An isoleucine set among charged side chains is the landmark of this site on a bacterial NADPH-dependent FMN reductase-like domain-containing protein. It lies on a helix, just beyond a largely polar loop.

Target sequence: MWSRASGSWFVDSAGLPGAFMRPHCQRIAGMGASGSGPMDAGTNLKRRTTMRPDDLNVKILGIVGTPIKDGNCQYFLERALQAAESVGRVTTELIHLRDYRIEYCAGCESCLRRVHKIQKQVGLDVVPVPVKGYNCSIKDDMEIIHRKMLQADGILLAAPVYIATIPGQMKTFIDRCRTFVHDLRLRDKVAAPLTVAFFRNAGSDTALQAMALSLLAMGLNVVSFGASAVSTKEGLGIPIRDTRFAVKEDLIGMTLMSMAATQVARSALQMKAGRIAMEEAGILAKTGGWGPVTGD

Starting design, an 86-residue minibinder: MSQEDFEEELAFFRKRYENIQEITERLGGTKEGQTDLLNLEEMLIDDVQDLLAQSGGISEESVQAARELLAAVEQMHADMQAVARQ

In silico complex, binder last:
């Protein structure tokens, strides 16, 4: 897809005025689980006038929801995490939903009652107090996944297109994140969705929107519309015989994926730096919620 | 914190302790699983300690039950630390 006018592959087809993803969700930007350690207590109150480079590091968690091992969707997310790491000061972790026991949400509302009880005990209706630990009553591996989400500064969520949208495996995981809708512990974290489809125009946009809306409902800042790639030749359903990972032949998909991943990484760094600055300015309470009104 | 609230929290933390035991049986044999379990155990230890810090006005029976849970989680954590060093 070479352009004579620009002398580059994607200038005309990309048409992007640079990485667009202004955080329209900033009005919800609270403090999620921060990477600030307990070392911020007492002995470290006297931070220097400038932030040290090592203090500004972020972790991006990749979550892939596919039953297929070593396939196109996993490859797409692996390359996205590599792109995120290339920004600098970024570490990554990849988890596969298929490796965990994840039961369906039972609708029992145990997580909701715990959050509301804690909020009533402090007299807060809208701005959460620090809710700690695992709030779901179902005994399975979701406690591990919740901890990893809370420790991350950004999330890349990847799933294939199954029957015009996300697979049930991905939706089951999303349903089990219900506590975050209520306790808002993922606020100030950033995210983007990724997907892979067999055919072009067969549900990629629907899958991306489903994941993006779910991430927004959980309180994350979705900083990119994400990316999709096709797993067949030009998305025509024709197998790519000599290539195990057909998505790498989708140059537009691979480029947009890299743009989404680097935007998540850059936004995570900006959000962390911004939160530290707001805490220093007395706008946000240290580690928790909103400033003096909400986080005392 | 009310006596009822304290006991509800203690019961919930006991469920988390049981869940960590079940995860240990499935995932405790790998280095990645061991790291995850160590982290879950630390979180629960912190949460039970925070509960005990709110024990003013709570029955001695309930406070003792919370101390026993803390000791059990601490023992589980020490056991996992020993496994992880191998």
């Amino acid at each position: 897809m070479w352009s004579r006018a620009s002398g580059s592959w994607f200038v005309d087809s990309a048409g992007l005025p640079g990485a667009f993803m202004r955080p329209h969700c900033q009005r919800i930007a609270g403090m999620g689980a921060s990477g600030s350690g307990p070392m911020d207590a007492g002995t470290n109150l006297k931070r220097r006038t400038t932030m040290r480079p090592d203090d500004l590091n972020v972790k991006i968690l990749g979550i892939v929801g596919t039953p297929i091992k070593d396939g196109n969707c996993q490859y797409f997310l692996e390359r996205a995490l590599q792109a995120a790491e290339s920004v600098g000061r970024v570490t990554t972790e990849l988890i596969h939903l298929r490796d965990y026991r994840i039961e369906y949400c039972a609708g029992c509302e145990s997580c909701l009652r715990r959050v509301h009880k804690i909020q009533k005990q402090v007299g807060l209706d809208v701005v959460p107090v620090p809710v700690k630990g695992y709030n779901c009553s179902i005994k399975d591996d979701m406690e591990i996944i919740h901890r990893k989400m809370l420790q991350a500064d950004g999330i890349l969520l990847a799933a294939p297109v199954y029957i015009a949208t996300i697979p049930g495996q991905m939706k089951t995981f999303i349903d089990r994140c219900r506590t975050f809708v209520h306790d808002l512990r993922l606020r100030d974290k950033v995210a983007a969705p990724l997907t892979v489809a067999f055919f072009r125009n067969a549900g990629s946009d629907t899958a991306l929107q489903a994941m993006a809306l779910s991430l927004l409902a959980m309180g994350l800042n979705v900083v990119s519309f994400g990316a999709s790639a096709v797993s067949t030749k030009e998305g025509l359903g024709i197998p790519i015989r000599d290539t195990r990972f057909a998505v790498k032949e989708d140059l537009i998909g691979m480029t947009l994926m890299s743009m989404a991943a680097t935007q998540v990484a850059r936004s995570a760094l900006q959000m962390k730096a911004g939160r530290i600055a707001m805490e220093e300015a007395g706008i946000l309470a240290k580690t928790g919620g909103w400033g003096p009104v909400t986080g005392d | 914190m009310s006596q009822e609230d304290f006991e509800e929290e203690l019961a919930f933390f006991r469920k988390r302790y049981e869940n960590i035991q079940e995860i240990t049986e499935r995932l405790g044999g790998t280095k990645e699983g061991q790291t995850d379990l160590l982290n879950l155990e630390e979180m629960l230890i912190d949460d039970v300690q925070d509960l005990l810090a709110q024990s003013g006005g709570i029955s001695e029976e309930s406070v003792q039950a919370a101390r026993e849970l803390l000791a059990a989680v601490e023992q589980m954590h020490a056991d996992m630390q020993a496994v992880a060093r191998q």

Binder helix 1 runs from the target's Lys117 and Arg114, along that loop, to the isoleucine, Ile144. Helix 2 faces target Lys132, Arg147 and Lys148. Every structure here, and every gain, loss or neutral effect, is a computational estimate rather than a measurement. Each mutant is compared with its parent, the best design so far.

With F12D/L40R, computed binding goes down sharply. In the parent, Phe12 on helix 1 rests against target Arg114, Tyr134 and Asn135, while Leu40 on helix 2 meets target Glu143, Ile144 and Arg147. The mutant cannot be placed reliably. Charging two hydrophobic contact positions may be the cause, but neither substitution can be singled out.

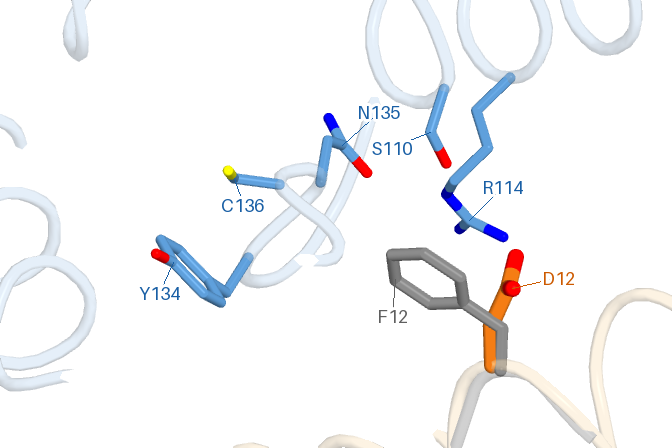
F12D on the parent's pose, with the old side chain gray, the new one orange and target residues, including Arg114, Tyr134 and Asn135, blue. Dashes in these pictures mark polar contacts in a single prediction; only those that persist from model to model count as bonds in the text.

N19H scores far below the parent. Asn19, on helix 1, lies against target Lys139 and hydrogen-bonds to Glu143 and the Asp140 backbone. Histidine yields no dependable complex, suggesting that its bulkier ring cannot reproduce the small amide's bonding geometry.

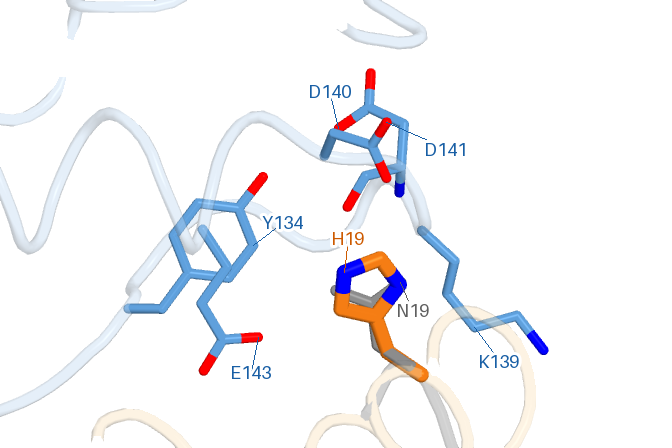
N19H overlaid on the parent's pose, near target Lys139, Asp140 and Glu143.

G56Q leaves computed binding essentially unchanged. Neither residue at this binder loop position makes lasting contact with the target, and glycine stays.

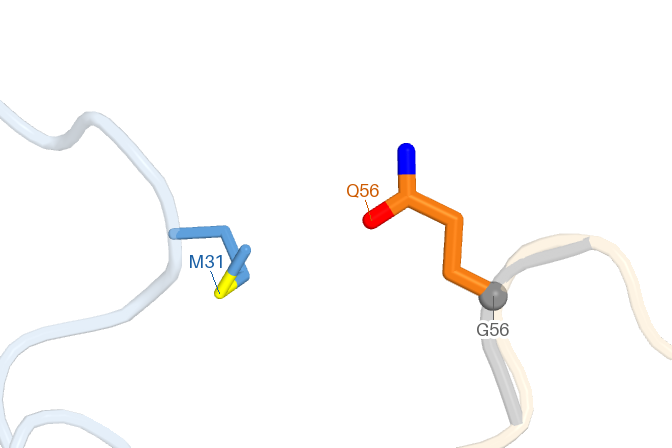
G56Q with the parent overlaid on the mutant's pose, and target Met31.

R26K is strongly disfavored by the calculation. Arg26 on helix 1 forms a salt bridge with target Asp141 and leans on target Arg101 despite their like charges. Lysine keeps the charge, yet no convincing binding mode emerges, so arginine's broad, flat guanidinium group may matter too.

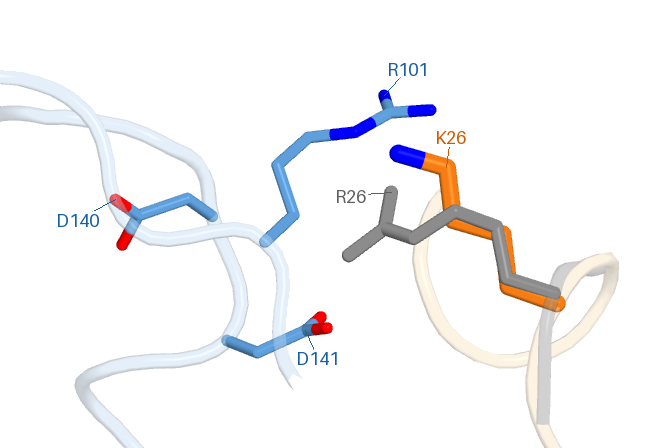
R26K on the parent's pose, beside target Arg101 and Asp141.

F12H/K15R is expected to enhance affinity and becomes the parent. On helix 1, His12 keeps phenylalanine's contacts with target Arg114 and Asn135, and trades packing against Tyr134 for a hydrogen bond to its backbone. Binder residue 15 only grazes the target, at Ser137 before and Lys139 after. The new hydrogen bond is a plausible explanation, though the substitutions are not tested separately.

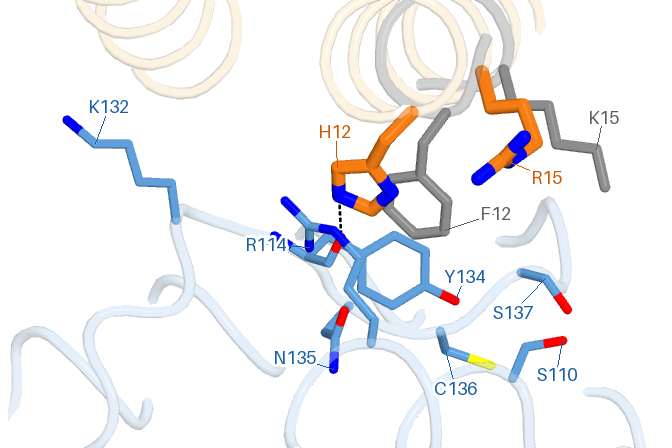
F12H/K15R with target Arg114, Tyr134, Asn135 and Ser137.

Computed binding goes up with R15N/L27H, and both are carried forward. Unlike the loosely engaged arginine, Asn15 hydrogen-bonds to the target's Ser137 backbone and sits against Lys139. Farther along helix 1, Leu27 only brushes target Asp141 and Ile144, whereas His27 nestles against both and Tyr100, hydrogen-bonding to Asp141. Both polar groups appear to find partners, but the binder also shifts, which further blurs the credit.

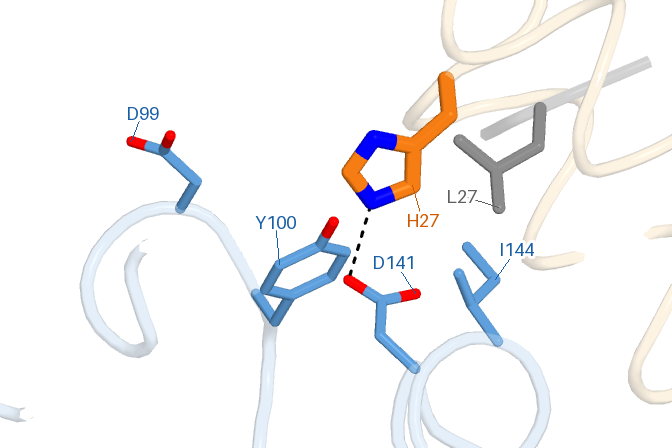
L27H among target Tyr100, Asp141 and Ile144.

H27Y/M43Y scores far below its parent. Tyr27 keeps the hydrogen bond to target Asp141 and adds one to the Asp99 backbone, but loses histidine's contacts with Tyr100 and Ile144. On helix 2, Tyr43 touches target Arg147 as methionine does and adds a hydrogen bond to Gln151. The lost packing may outweigh the extra bonds, although either large ring could be responsible.

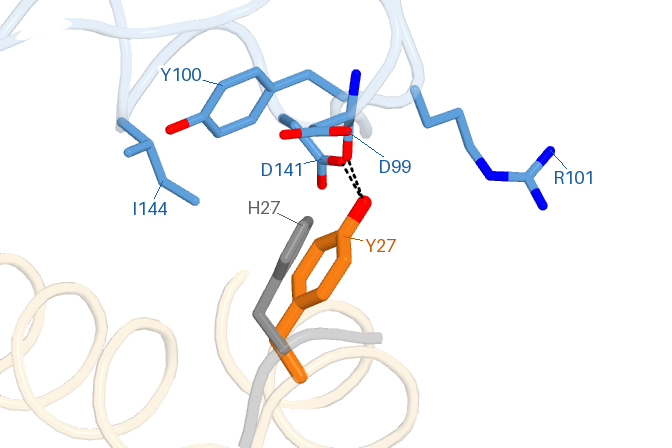
H27Y with target Asp99, Tyr100, Asp141 and Ile144.

The calculation favors M43D, which joins the parent. Asp43 preserves methionine's contact with target Arg147 and adds a salt bridge to it. This single substitution suggests that the charge pairing is worth more than the contact binder Leu40 loses with target Ile144.

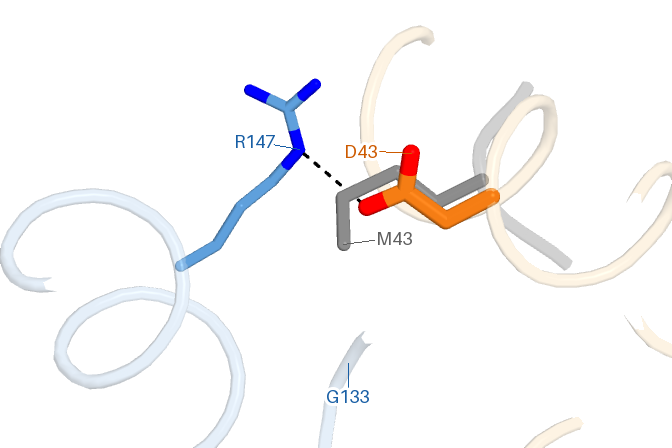
M43D beside target Gly133 and Arg147.

H12Y/N15W is expected to reduce affinity. Tyr12 retains histidine's contacts, adding packing against target Tyr134 and a hydrogen bond to the Cys136 backbone. Trp15 spreads over target Tyr134, Ser137, Ile138 and Lys139 but gives up asparagine's bond to the Ser137 backbone. With so much contact gained, the interactions do not readily explain the decline.

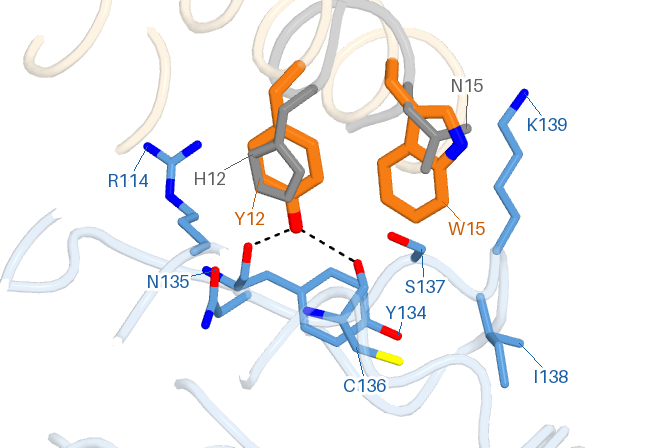
H12Y/N15W along the target loop from Tyr134 to Lys139.

For D36G/L40D, computed binding goes down steeply. On the parent's helix 2, Asp36 touches target Ile144 and pairs with Lys148, albeit near the like-charged Glu93, while Leu40 lies against target Glu143 and Arg147. The mutant has no trustworthy placement. Glycine removes a salt bridge partner and may loosen the helix, and Asp40 could repel target Glu143.

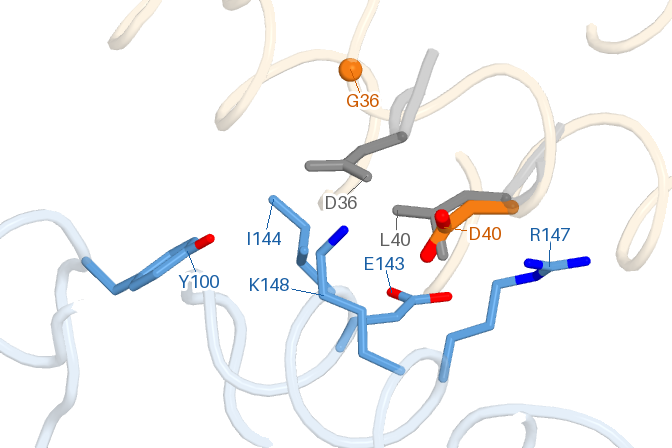
D36G/L40D on the parent's pose, facing target Glu143, Ile144, Arg147 and Lys148.

E8D/H12N scores about level with the parent and is not kept. On helix 1, Asp8 maintains glutamate's salt bridge to target Lys117, and binder Glu4 gains one too. Asn12 touches only target Arg114, losing histidine's contacts with Asn135 and the Tyr134 backbone, while binder Asn15 loses its bond to target Ser137. The gains and losses may cancel.

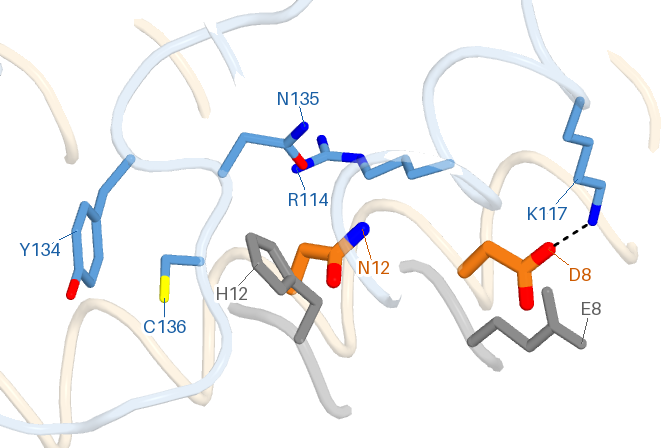
E8D/H12N with target Arg114, Lys117, Tyr134 and Asn135.

I23D is heavily disfavored by the calculation. Ile23 on helix 1 makes a hydrophobic contact with target Ile144. Aspartate abandons it and brings a negative charge close to target Asp141, while binder Asn19 loses its hydrogen bond to target Glu143. Binder Leu40 regains contact with Ile144, apparently too little to compensate.

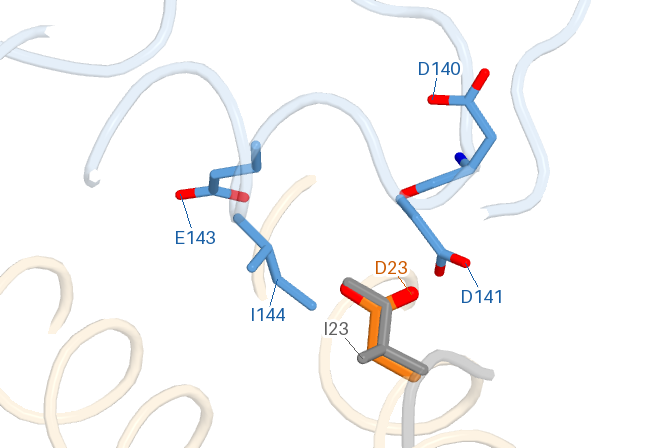
I23D near target Asp141, Glu143 and Ile144.

N19W/L40W is expected to reduce affinity greatly. No reliable complex is obtained, so the mutant's contacts are unknown. Tryptophan probably cannot replace Asn19's hydrogen bonds to target Asp140 and Glu143, and may be too large where Leu40 meets target Glu143 and Arg147.

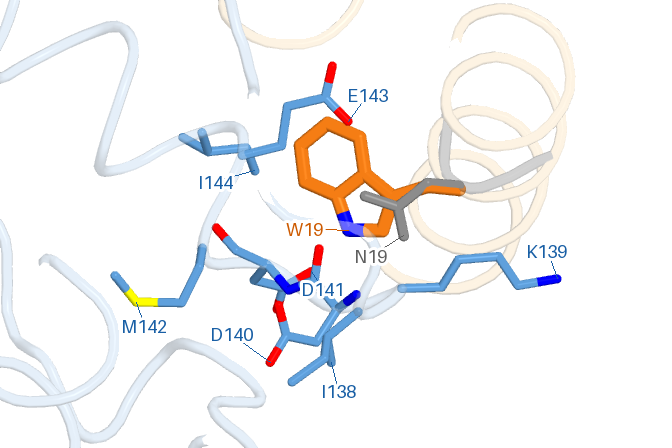
N19W on the parent's pose, against target residues Ile138 to Ile144.

R26K/D36E scores below the parent. Lys26 keeps the salt bridge to target Asp141 but loses contact with Arg101, which now pairs with binder Glu22. Glu36 preserves aspartate's interactions and adds packing against target Lys148. Meanwhile, binder His27 slips away from target Tyr100 and Ile144. Lost packing may explain the decline, consistent with R26K alone, though a contribution from D36E remains possible.

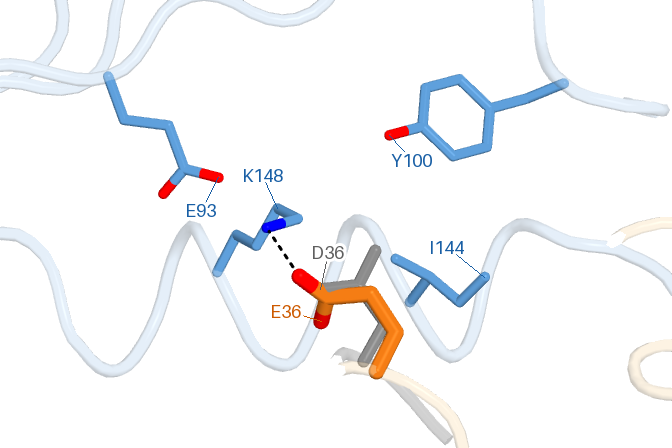
D36E among target Glu93, Tyr100, Ile144 and Lys148.

N19Q/I23F sends computed binding far down. Gln19 still touches target Lys139 but hydrogen-bonds to the Ile138 backbone instead of Asp140 and Glu143. Phe23 reaches beyond target Ile144 to Tyr100 and Asp141, while binder His27 loses its packing against Asp141. The longer amide may be out of register, the ring may crowd its neighbor, or both.

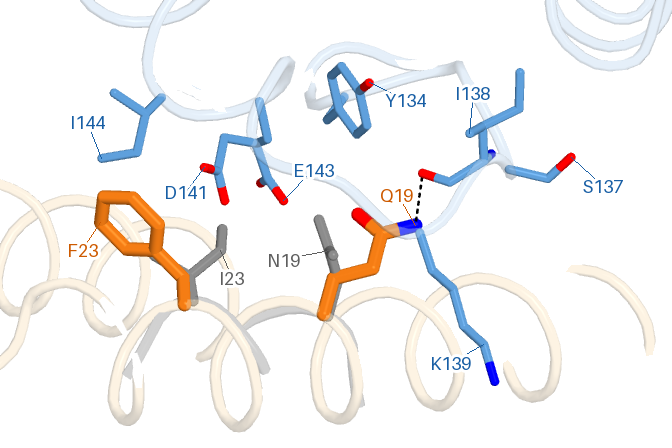
N19Q/I23F with target Ile138, Lys139, Asp141, Glu143 and Ile144.

The best design in the series is the M43D mutant, which carries F12H/K15N/L27H/M43D relative to the start and scores far above it.

Its sequence: MSQEDFEEELAHFRNRYENIQEITERHGGTKEGQTDLLNLEEDLIDDVQDLLAQSGGISEESVQAARELLAAVEQMHADMQAVARQ

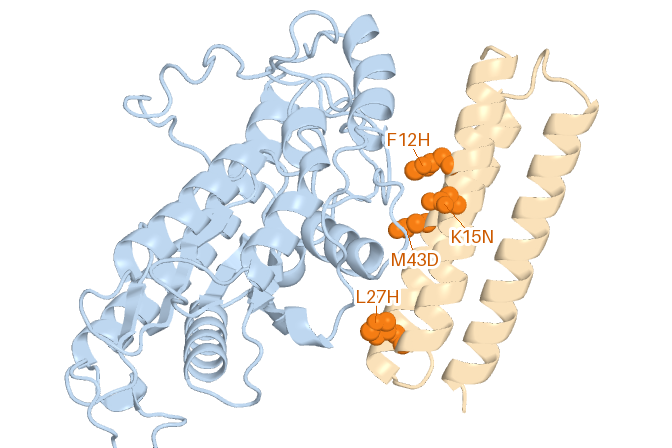
The whole final complex, with the target pale blue, the binder pale orange and side chains that differ from the start as orange spheres.

The predictions favor a binder whose helix 1 fits closely to the target from Lys139 to Ile144. That means a short amide at binder position 19, an aliphatic side chain at 23, arginine at 26 and a compact hydrogen-bonding ring at 27. Binder His12 and Asn15 add bonds to the target loop's backbone, although one mutant loses both bonds at no net cost.

Around this center, the preferred design offers acids to the target's basic residues: Asp5 and Glu8 to Lys117, Glu9 to Arg114, Glu18 to Lys139, Asp36 to Lys148 and Asp43 to Arg147. Asp43 is the only gain isolated by a single substitution.

The calculations argue against enlarging binder residue 19, placing an acid at 23 or using lysine at 26. On the weaker evidence of paired substitutions, they also favor leucine at 40 over charged or bulky replacements, and disfavor tyrosine at 12, 27 and 43 and tryptophan at 15, even where these add contacts.